# A nanobody against a CBM6 domain-containing protein

The target is a CBM6 domain-containing protein from Streptosporangiales.

Target sequence: MGAVPVVGEATAAPEGYVFAYQGSPTWVLVTMTAARRPDAYEVDLTTRDGRKVKLGNMTVQDGRGTWGATIPVAVHDILVLRFHTPGRDLLARFS

Starting nanobody, numbered sequentially along the chain: QVQLVESGGGLVQAGGSLRLSCAASGFTSSNYVAAWYRQAPGKEREWVAAIFSGGGEPRYADSVKGRFTISRDNAKNTVYLQMNSLKPEDTAVYYCNVLVPNADYFIDPYWGQGTQVTVSA

In silico complex, binder last:
Amino acid sequence: MGAVPVVGEATAAPEGYVFAYQGSPTWVLVTMTAARRPDAYEVDLTTRDGRKVKLGNMTVQDGRGTWGATIPVAVHDILVLRFHTPGRDLLARFS
Amino acid sequence: QVQLVESGGGLVQAGGSLRLSCAASGFTSSNYVAAWYRQAPGKEREWVAAIFSGGGEPRYADSVKGRFTISRDNAKNTVYLQMNSLKPEDTAVYYCNVLVPNADYFIDPYWGQGTQVTVSA
């Protein structure tokens, strides 16, 4: 599976990518390349059956950063990762 | 070409400690996850611990939480597994694994050849 773009919910503007790897456990890696302020994000994942899983907190510096987490579901069960910030959210939708 | 070389295994008595190292060469990615897996004779390979190159908390299998610590030294391009309070059931070949995003936006997995850890009663 290729990378999934991270976009502003309101703007659809690309700000980074999510890479997922099906393994034991399943992994996600996030690369932010053009993030706008604020620099801090609470990250969660929504599964296709509607469960929400908190993945942790991500920070960036000067709009850039990398971050990762394990997830308790298979890659094909991921609906969306959401990155919460004050005033706006970012999202990465899995097809 | 990416190569991972594990070292630091050996024979140790129960309650003892070992530190494993995984030295990486041939890759320059700043975004990866490094992990340790282990495989005991006749058993399936199991995950032990993981650390991310950027943000994200290190993660551990329940069986090793509180006893093992994963860490990294970016200057040496090396990942470590500190194993304390070792038990005979920790006996296994320990493998280093690195997952690296590539230019085609997929992840490439890399594995080392393993290092033997034997914990005697």
């Amino acid at each position: 599976m290729g990378a999934v773009p991270v976009v502003g919910e309101a703007t659809a503007a690309p700000e980074g990518y999510v890479f997922a790897y099906q393994g034991s456990p399943t992994w996600v890696l996030v690369t932010m390349t053009a993030a706008r302020r604020p620099d801090a994000y609470e990250v969660d994942l929504t599964t296709r059956d509607g469960r929400k899983v908190k993945l942790g907190n991500m920070t960036v510096q000067d709009g850039r950063g990398t971050w990762g987490a394990t997830i308790p579901v298979a890659v094909h069960d991921i609906l969306v990762l959401r990155f919460h910030t004050p005033g706006r959210d970012l999202l990465a939708r899995f097809s | 070409q990416v190569q991972l070389v594990e070292s630091g295994g050996g024979l140790v008595q129960a309650g003892g400690s070992l530190r494993l190292s995984c030295a990486a060469s041939g890759f320059t990615s700043s975004n990866y996850v490094a992990a340790w897996y282990r495989q005991a004779p006749g058993k399936e390979r199991e995950w032990v611990a993981a650390i991310f190159s950027g943000g994200g908390e290190p993660r551990y299998a329940d069986s090793v939480k509180g006893r093992f610590t994963i860490s990294r030294d970016n200057a040496k391009n090396t990942v470590y597994l500190q194993m304390n309070s070792l038990k005979p059931e920790d006996t296994a070949v320990y493998y280093c694994n690195v997952l690296v995003p590539n230019a085609d936006y997929f992840i490439d997995p890399y594995w080392g050849q393993g290092t033997q850890v034997t914990v005697s009663a």

All structures and outcomes here are computed, not measured, and real binding may differ.

## CDR2 and its neighbours

The first variant changes the binder's Glu57 to Ala, at a CDR2 position with no steady contact with the target. It scores below the starting design. Ala57 makes no steady contact either, but the binder's Phe52 loses its packing against target Leu29. The glutamate may help shape the loop, though the contacts do not show how.

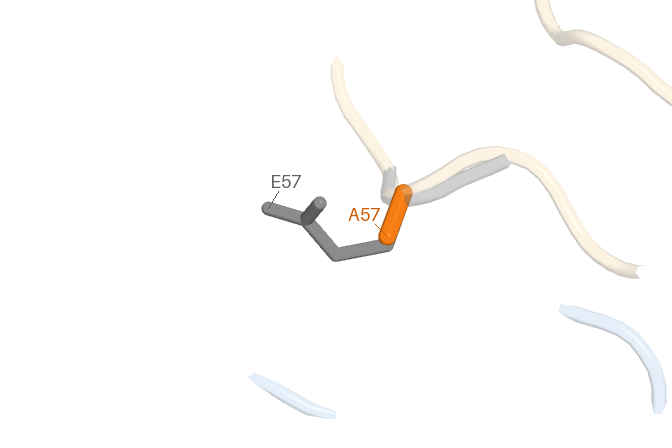
Glu57 to Ala, with the old side chain in gray and the new in orange; target residues, blue in these close-ups, are too distant to be drawn here. In every panel, a dashed line is a polar contact in that particular model; the text follows the consensus of the predictions, so the two can differ.

Two CDR2 substitutions come together, Phe52 to Leu and Arg59 to Ser. The phenylalanine lies against the target's Trp27, Leu29, Gly68 and Ala69, while the arginine packs and hydrogen-bonds with target Thr70. By the model, this variant is far less likely to bind than the starting design, and it cannot be placed reliably on the target. Both new side chains are smaller and may leave gaps, but their effects cannot be separated here.

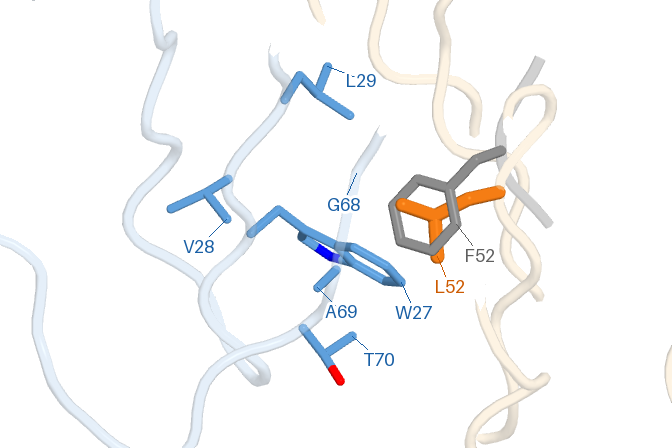
Phe52 to Leu, with target Trp27, Leu29, Gly68, Ala69 and Thr70.

Also in CDR2, Ser53 to Pro replaces a residue that only grazes target Thr66. The modelled interface deteriorates. Pro53 packs against the target's Leu29 and Thr66, and framework Trp47 reaches target Thr70. However, the binder's Asn31 loses its hydrogen bond to target Thr31 and its contact with Thr66, and Phe52 parts from Leu29. The rigid proline seems to gain its contacts at its neighbours' expense.

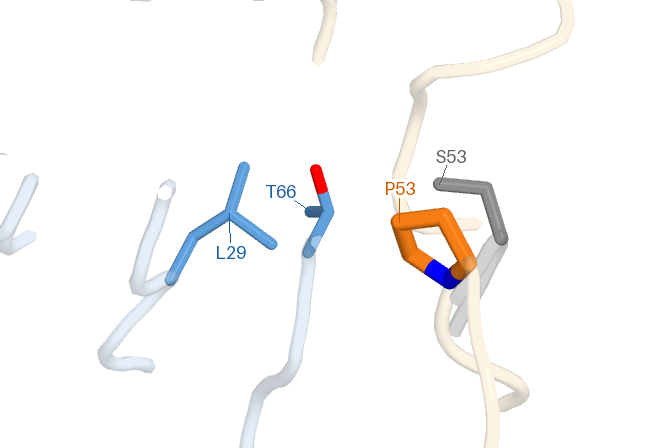
Ser53 to Pro, with target Leu29 and Thr66.

## The CDR1 and CDR3 side

In CDR1, Tyr32 to Glu alters a residue in only faint contact with target Leu29. The substitution is predicted to be severely damaging, leaving no dependable binding pose. So light a contact does not explain the result. The ring may support the binder's own loops, or a charge may be unwelcome near the leucine.

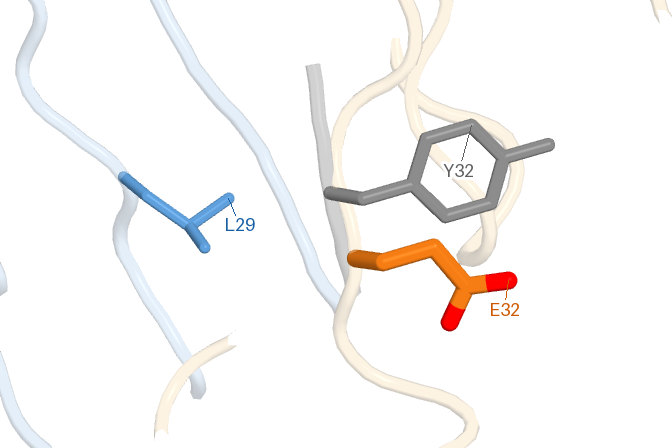
Tyr32 to Glu, with target Leu29.

Leu99 to Glu changes a CDR3 residue that rests against the target's Tyr21 and Trp27. This variant scores below the starting design, which remains the best design so far. The binder shifts, and Glu99 hydrogen-bonds to target Trp27 and the backbone of Ser24. Other contacts form too, but the binder's Val33 leaves target Leu29, Trp47 leaves Trp27, and Asn31 loses its bond to Thr31. The new hydrogen bonds probably cannot repay the cost of putting a charge among aromatic rings and disturbing the packing.

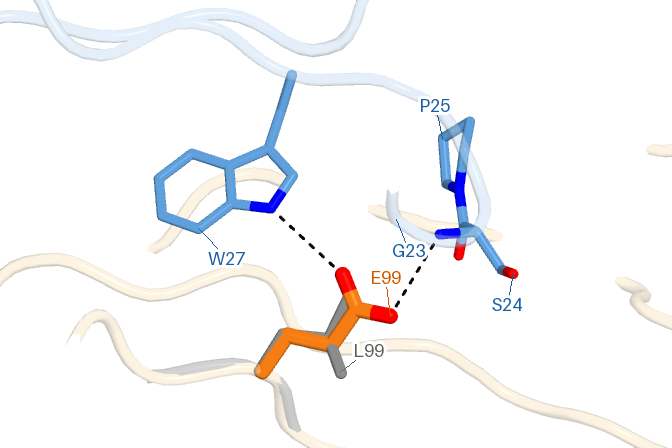
Leu99 to Glu, with the old binder laid onto the new pose beside target Gly23, Ser24, Pro25 and Trp27.

## The target strands around Thr59 and Gly68

The next variant combines Gly55 to Ser in CDR2 with Phe106 to Thr in CDR3. The glycine makes backbone-to-backbone hydrogen bonds with the target's Thr66 and Gly68, and the phenylalanine touches target Met1 and Gly2. The modelled interface improves, making this the best design so far, and both substitutions are carried forward.

Ser55 keeps the backbone bond to Thr66, gives up the one to Gly68 and bonds to the backbone of target Thr59. The binder's Gly54 also gains a bond to Thr66. Thr106 has no steady contact, and the binder's Tyr105 loses a backbone bond to target Ala3. Better anchoring of CDR2 is a plausible reason for the gain, but neither substitution is tested alone.

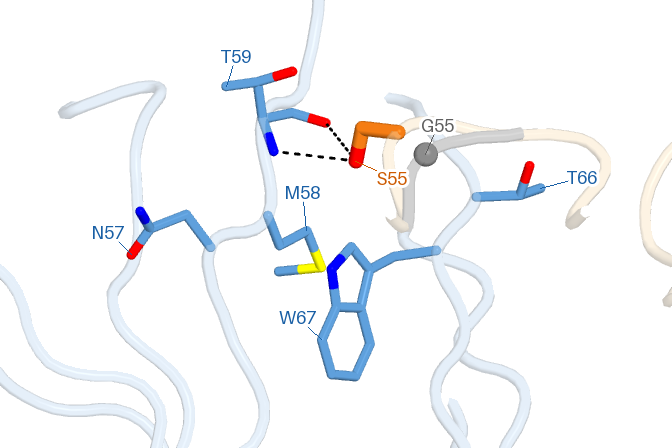
Gly55 to Ser, with target Asn57, Met58, Thr59, Thr66 and Trp67.

On this background, Phe52 to Arg is paired with Gly56 to Ser. Phe52 still covers the target patch of Trp27, Leu29, Gly68 and Ala69, while Gly56 brushes target Trp67 and Gly68. The variant scores far below the best design so far, and its position on the target is uncertain. A charge probably suits this nonpolar patch poorly, and the serine may also restrict a turn that relies on glycine's flexibility.

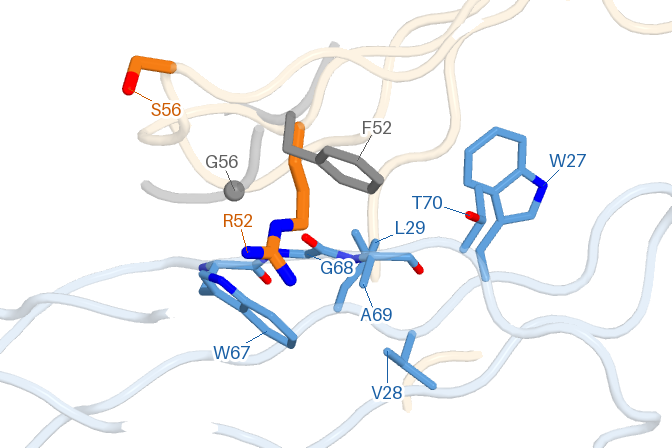
Phe52 to Arg and Gly56 to Ser, laid onto the earlier design's pose, with target Trp27, Leu29, Trp67, Gly68 and Ala69.

The same positions, with the same starting contacts, now change from Phe52 to Gly and from Gly56 to Arg. Binding is far less likely by the model, which finds no convincing pose. Removing the ring would uncover the patch, and a long arginine could crowd the adjacent target strand. Either could be responsible.

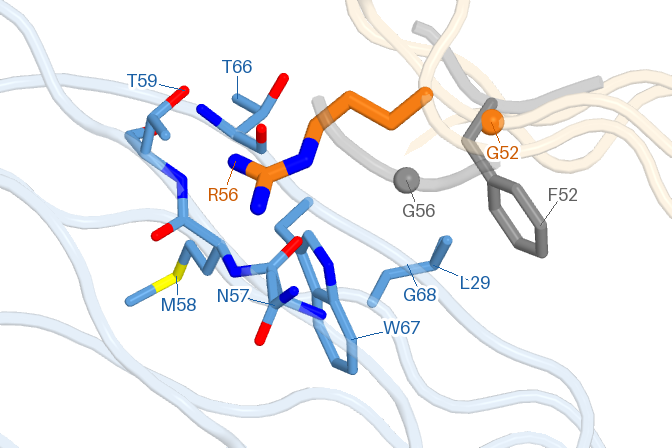
Phe52 to Gly and Gly56 to Arg, laid onto the earlier design's pose, with target Leu29, Asn57, Thr59, Trp67 and Gly68.

Phe52 to Asp, made alone, exchanges the ring lying on that patch for a short acidic side chain. It is predicted to be highly damaging, and no reliable complex emerges. This change at position 52 is thus enough to undo the modelled interface, probably because aspartate covers little nonpolar surface and is costly to remove from water.

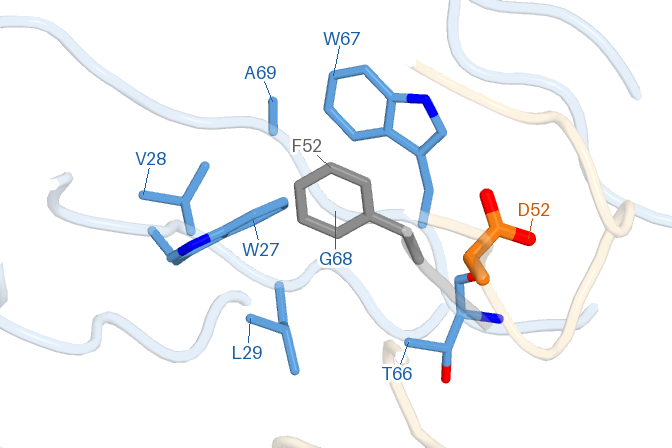
Phe52 to Asp, with target Trp27, Leu29, Gly68 and Ala69.

Ser55 to Asn enlarges the binder residue that hydrogen-bonds to the backbones of target Thr59 and Thr66. The variant scores below the best design so far, so serine stays. Asn55 packs against Thr59 and bonds to both its backbone and its side chain, but the backbone link to Thr66 disappears. That link may be worth more than the added contact with Thr59.

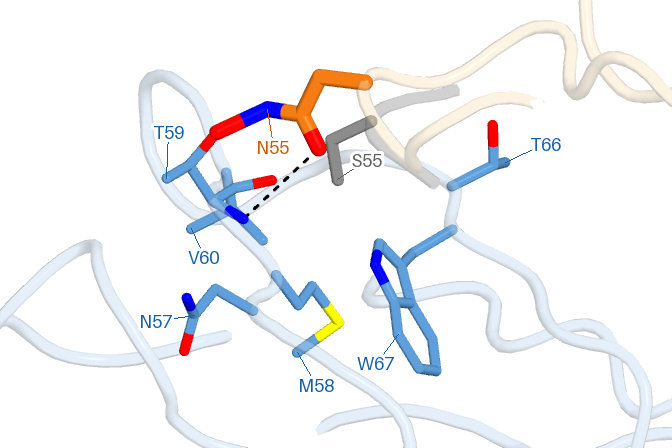
Ser55 to Asn, with target Asn57, Met58, Thr59, Val60, Thr66 and Trp67.

Gly56 to Asp comes with Arg59 to Ser. The glycine skims target Trp67 and Gly68, and the arginine now bonds to the backbone of target Leu55 while lying along Ala69 and Thr70. The modelled interface deteriorates sharply, and the binder has no well-defined placement. Serine probably cannot match arginine's reach, and aspartate may strain the turn, so the cause remains open.

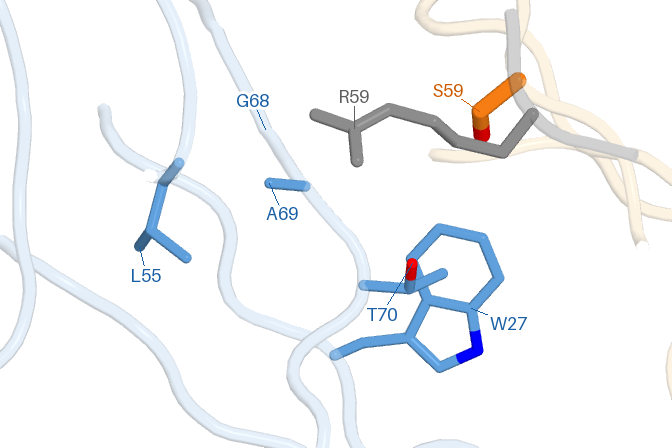
Arg59 to Ser, with target Trp27, Leu55, Gly68, Ala69 and Thr70.

## The aromatic face and the adjoining loops

In CDR3, Tyr105 to Pro replaces a ring that packs against the target's Ala3 and Phe19. The model rates this variant far less likely to bind than the best design so far and gives it no trustworthy pose. Proline removes the aromatic surface and constrains the backbone, either of which could unseat the loop.

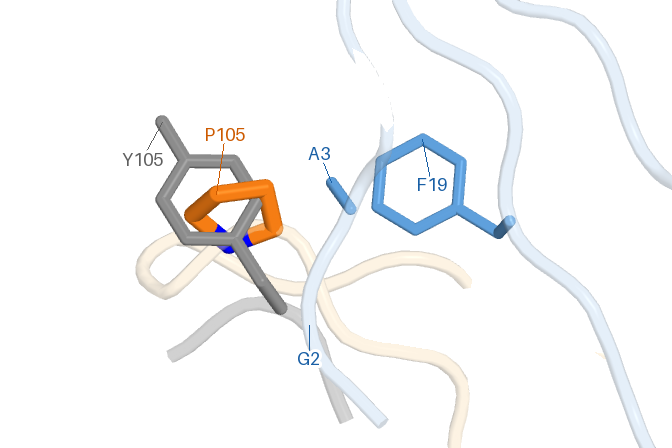
Tyr105 to Pro, with target Gly2, Ala3 and Phe19.

Earlier in the same loop, Pro101 to Ala changes a residue touching target Phe19 and Leu29. The substitution is predicted to be advantageous and joins the best design so far. Ala101 retains only the Phe19 contact, so added packing does not explain the gain. A less constrained backbone may let CDR3 settle more comfortably.

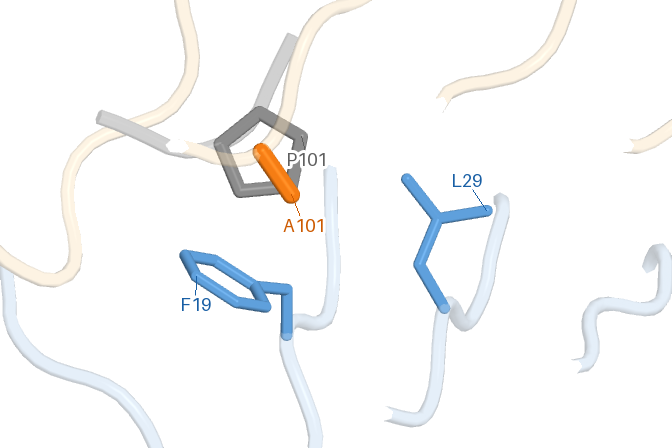
Pro101 to Ala, with target Phe19 and Leu29.

Phe52 to Tyr adds a hydroxyl to the CDR2 ring that sits on target Trp27, Leu29, Gly68 and Ala69. The variant scores far below the best design so far, with no credible pose. The site appears to be a close fit, perhaps offering neither room nor a hydrogen-bond partner for the hydroxyl.

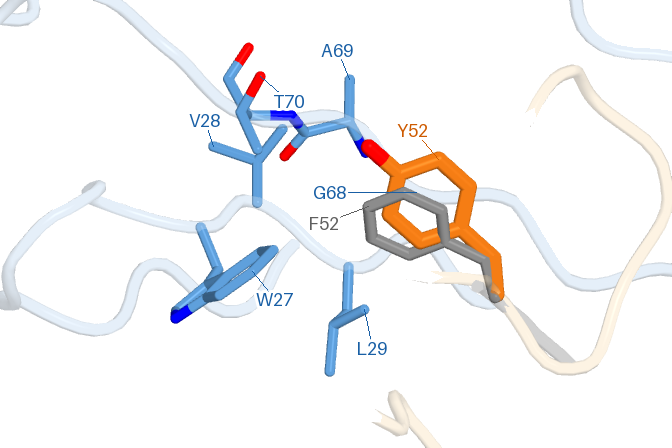
Phe52 to Tyr, laid onto the earlier design's pose, with target Trp27, Leu29, Gly68, Ala69 and Thr70.

Tyr105 to Phe removes a hydroxyl from the CDR3 ring, which at this stage touches target Ala3, Tyr17 and Phe19. The modelled interface improves, and this becomes the best design so far. Phe105 touches the same residues, so the contacts offer no direct explanation. The ring probably provides the useful packing, and without the hydroxyl it may be easier to bury.

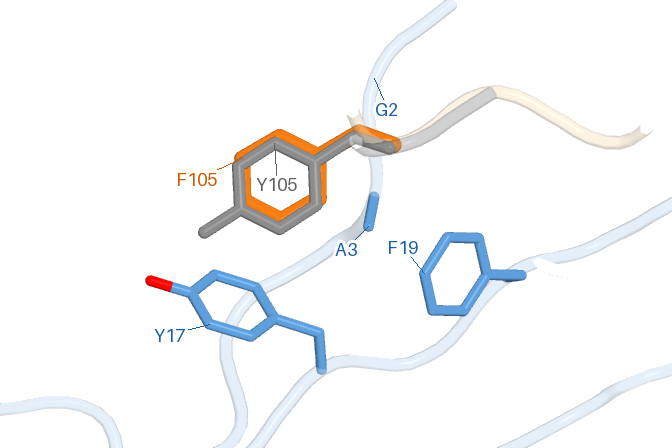
Tyr105 to Phe, with target Gly2, Ala3, Tyr17 and Phe19.

## The surface around target Trp27

With Phe105 in place, Phe52 to Tyr is combined with Arg59 to Glu. Phe52 occupies its usual patch beside target Trp27, while Arg59 bonds to the backbone of target Leu55 and packs against Thr70. The pair is predicted to be strongly damaging. Tyr52 ends up at a different site, against target Ala3, Pro5 and Tyr17, and Glu59 scarcely reaches Pro5. The binder's Trp47 loses target Thr70, while Ile107 gains Leu29. CDR2 has apparently been displaced, but since Tyr52 alone was already very harmful, the charge reversal's share is unknown.

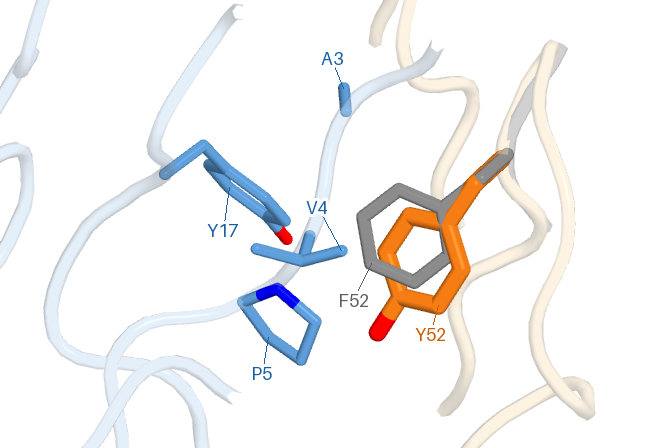
Phe52 to Tyr, with the old binder laid onto the new pose beside target Ala3, Val4, Pro5 and Tyr17.

Val33 to Leu in CDR1 accompanies Ala50 to Gly in CDR2. Both original residues pack against target Trp27, and the valine also touches Leu29. This variant falls far below the best design so far. Leu33 keeps only Trp27, which Gly50 hardly reaches. The binder's Ala35 and Leu99 also lose Trp27, and framework Tyr37 loses its bond to the backbone of target Ser24. Enlarging one side chain while removing another seems to spoil the fit around the tryptophan.

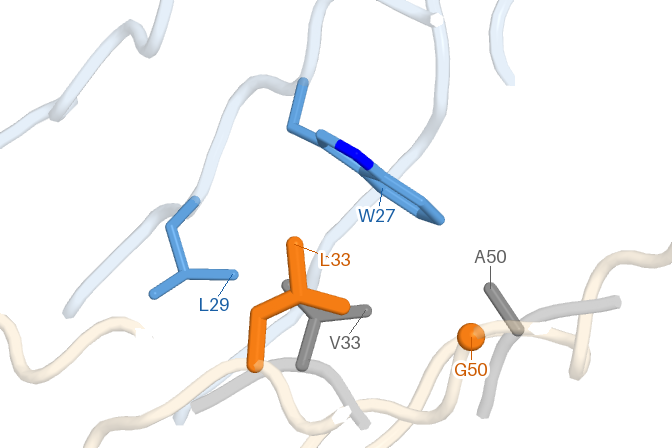
Val33 to Leu and Ala50 to Gly, with target Trp27 and Leu29.

Phe52 to Tyr is now made alone in the design carrying Phe105, where the ring still meets target Trp27, Leu29, Gly68 and Ala69. By the model, binding again becomes far less likely, and no pose is well supported. The change in CDR3 has evidently not made the hydroxyl acceptable.

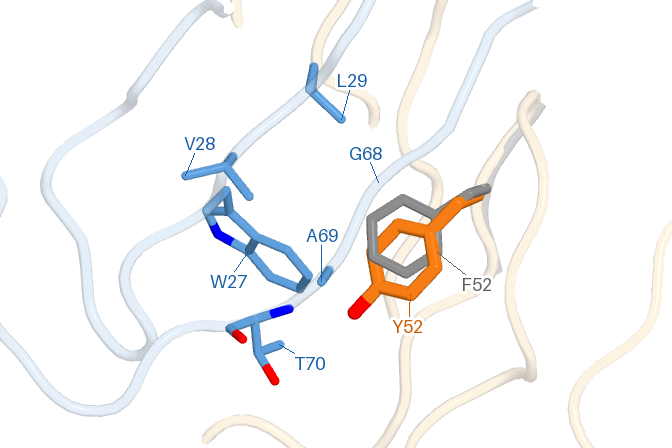
Phe52 to Tyr, laid onto the earlier design's pose, with target Trp27, Val28, Leu29, Gly68 and Ala69.

Phe52 to Leu, this time with Arg59 retained, puts a branched nonpolar side chain in place of the ring on that same patch. The modelled interface deteriorates greatly, leaving the binder's placement unresolved. Hydrophobicity alone appears insufficient, and the site probably needs the ring's size and flat shape.

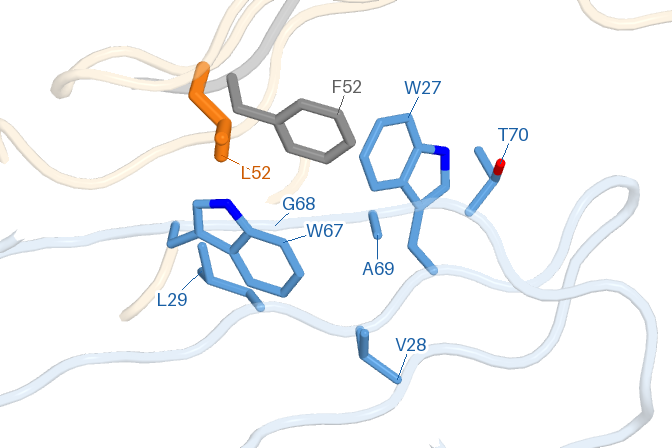
Phe52 to Leu, with target Trp27, Leu29, Trp67, Gly68 and Ala69.

## What the predictions favor

The best design overall carries Gly55 to Ser, Pro101 to Ala, Tyr105 to Phe and Phe106 to Thr. It scores far above the starting design, and its interface is predicted with confidence.

Final nanobody: QVQLVESGGGLVQAGGSLRLSCAASGFTSSNYVAAWYRQAPGKEREWVAAIFSGSGEPRYADSVKGRFTISRDNAKNTVYLQMNSLKPEDTAVYYCNVLVANADFTIDPYWGQGTQVTVSA

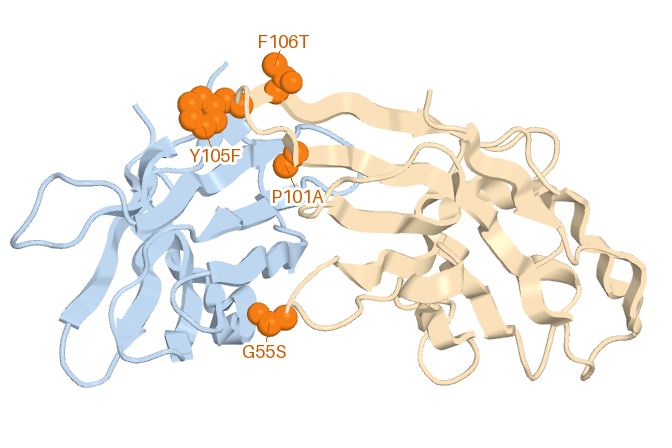
The final complex, with the target in pale blue, the binder in pale orange and the side chains that differ from the start as orange spheres.

The predictions favor close nonpolar packing around target Trp27 and Leu29, supplied by the binder's Val33, Ala35, Trp47, Ala50, Phe52 and Leu99. Position 52 appears to need phenylalanine specifically, since tyrosine, leucine and aspartate each do great harm alone. Over the target's Tyr17, Phe19 and Tyr21, the model prefers a nonpolar CDR3, with Ala101 and Phe105 alongside the untested Ile107 and Pro109.

Hydrogen bonds border this core. The binder's Ser53, Gly54 and Ser55 engage target Thr66, and the small, polar Ser55 also reaches Thr59. Binder Asn31 bonds to target Thr31, Tyr37 to the backbone of Ser24, and Arg59 to the backbone of Leu55. Keeping Gly56 and Arg59 is prudent, although neither is changed alone.

The predictions argue against charge at binder positions 52 and 99, proline at 53 or 105, asparagine at 55, and reshaping the small residues around target Trp27. They also favor keeping the binder's Tyr32 and Glu57, which appear to matter despite having little or no contact with the target.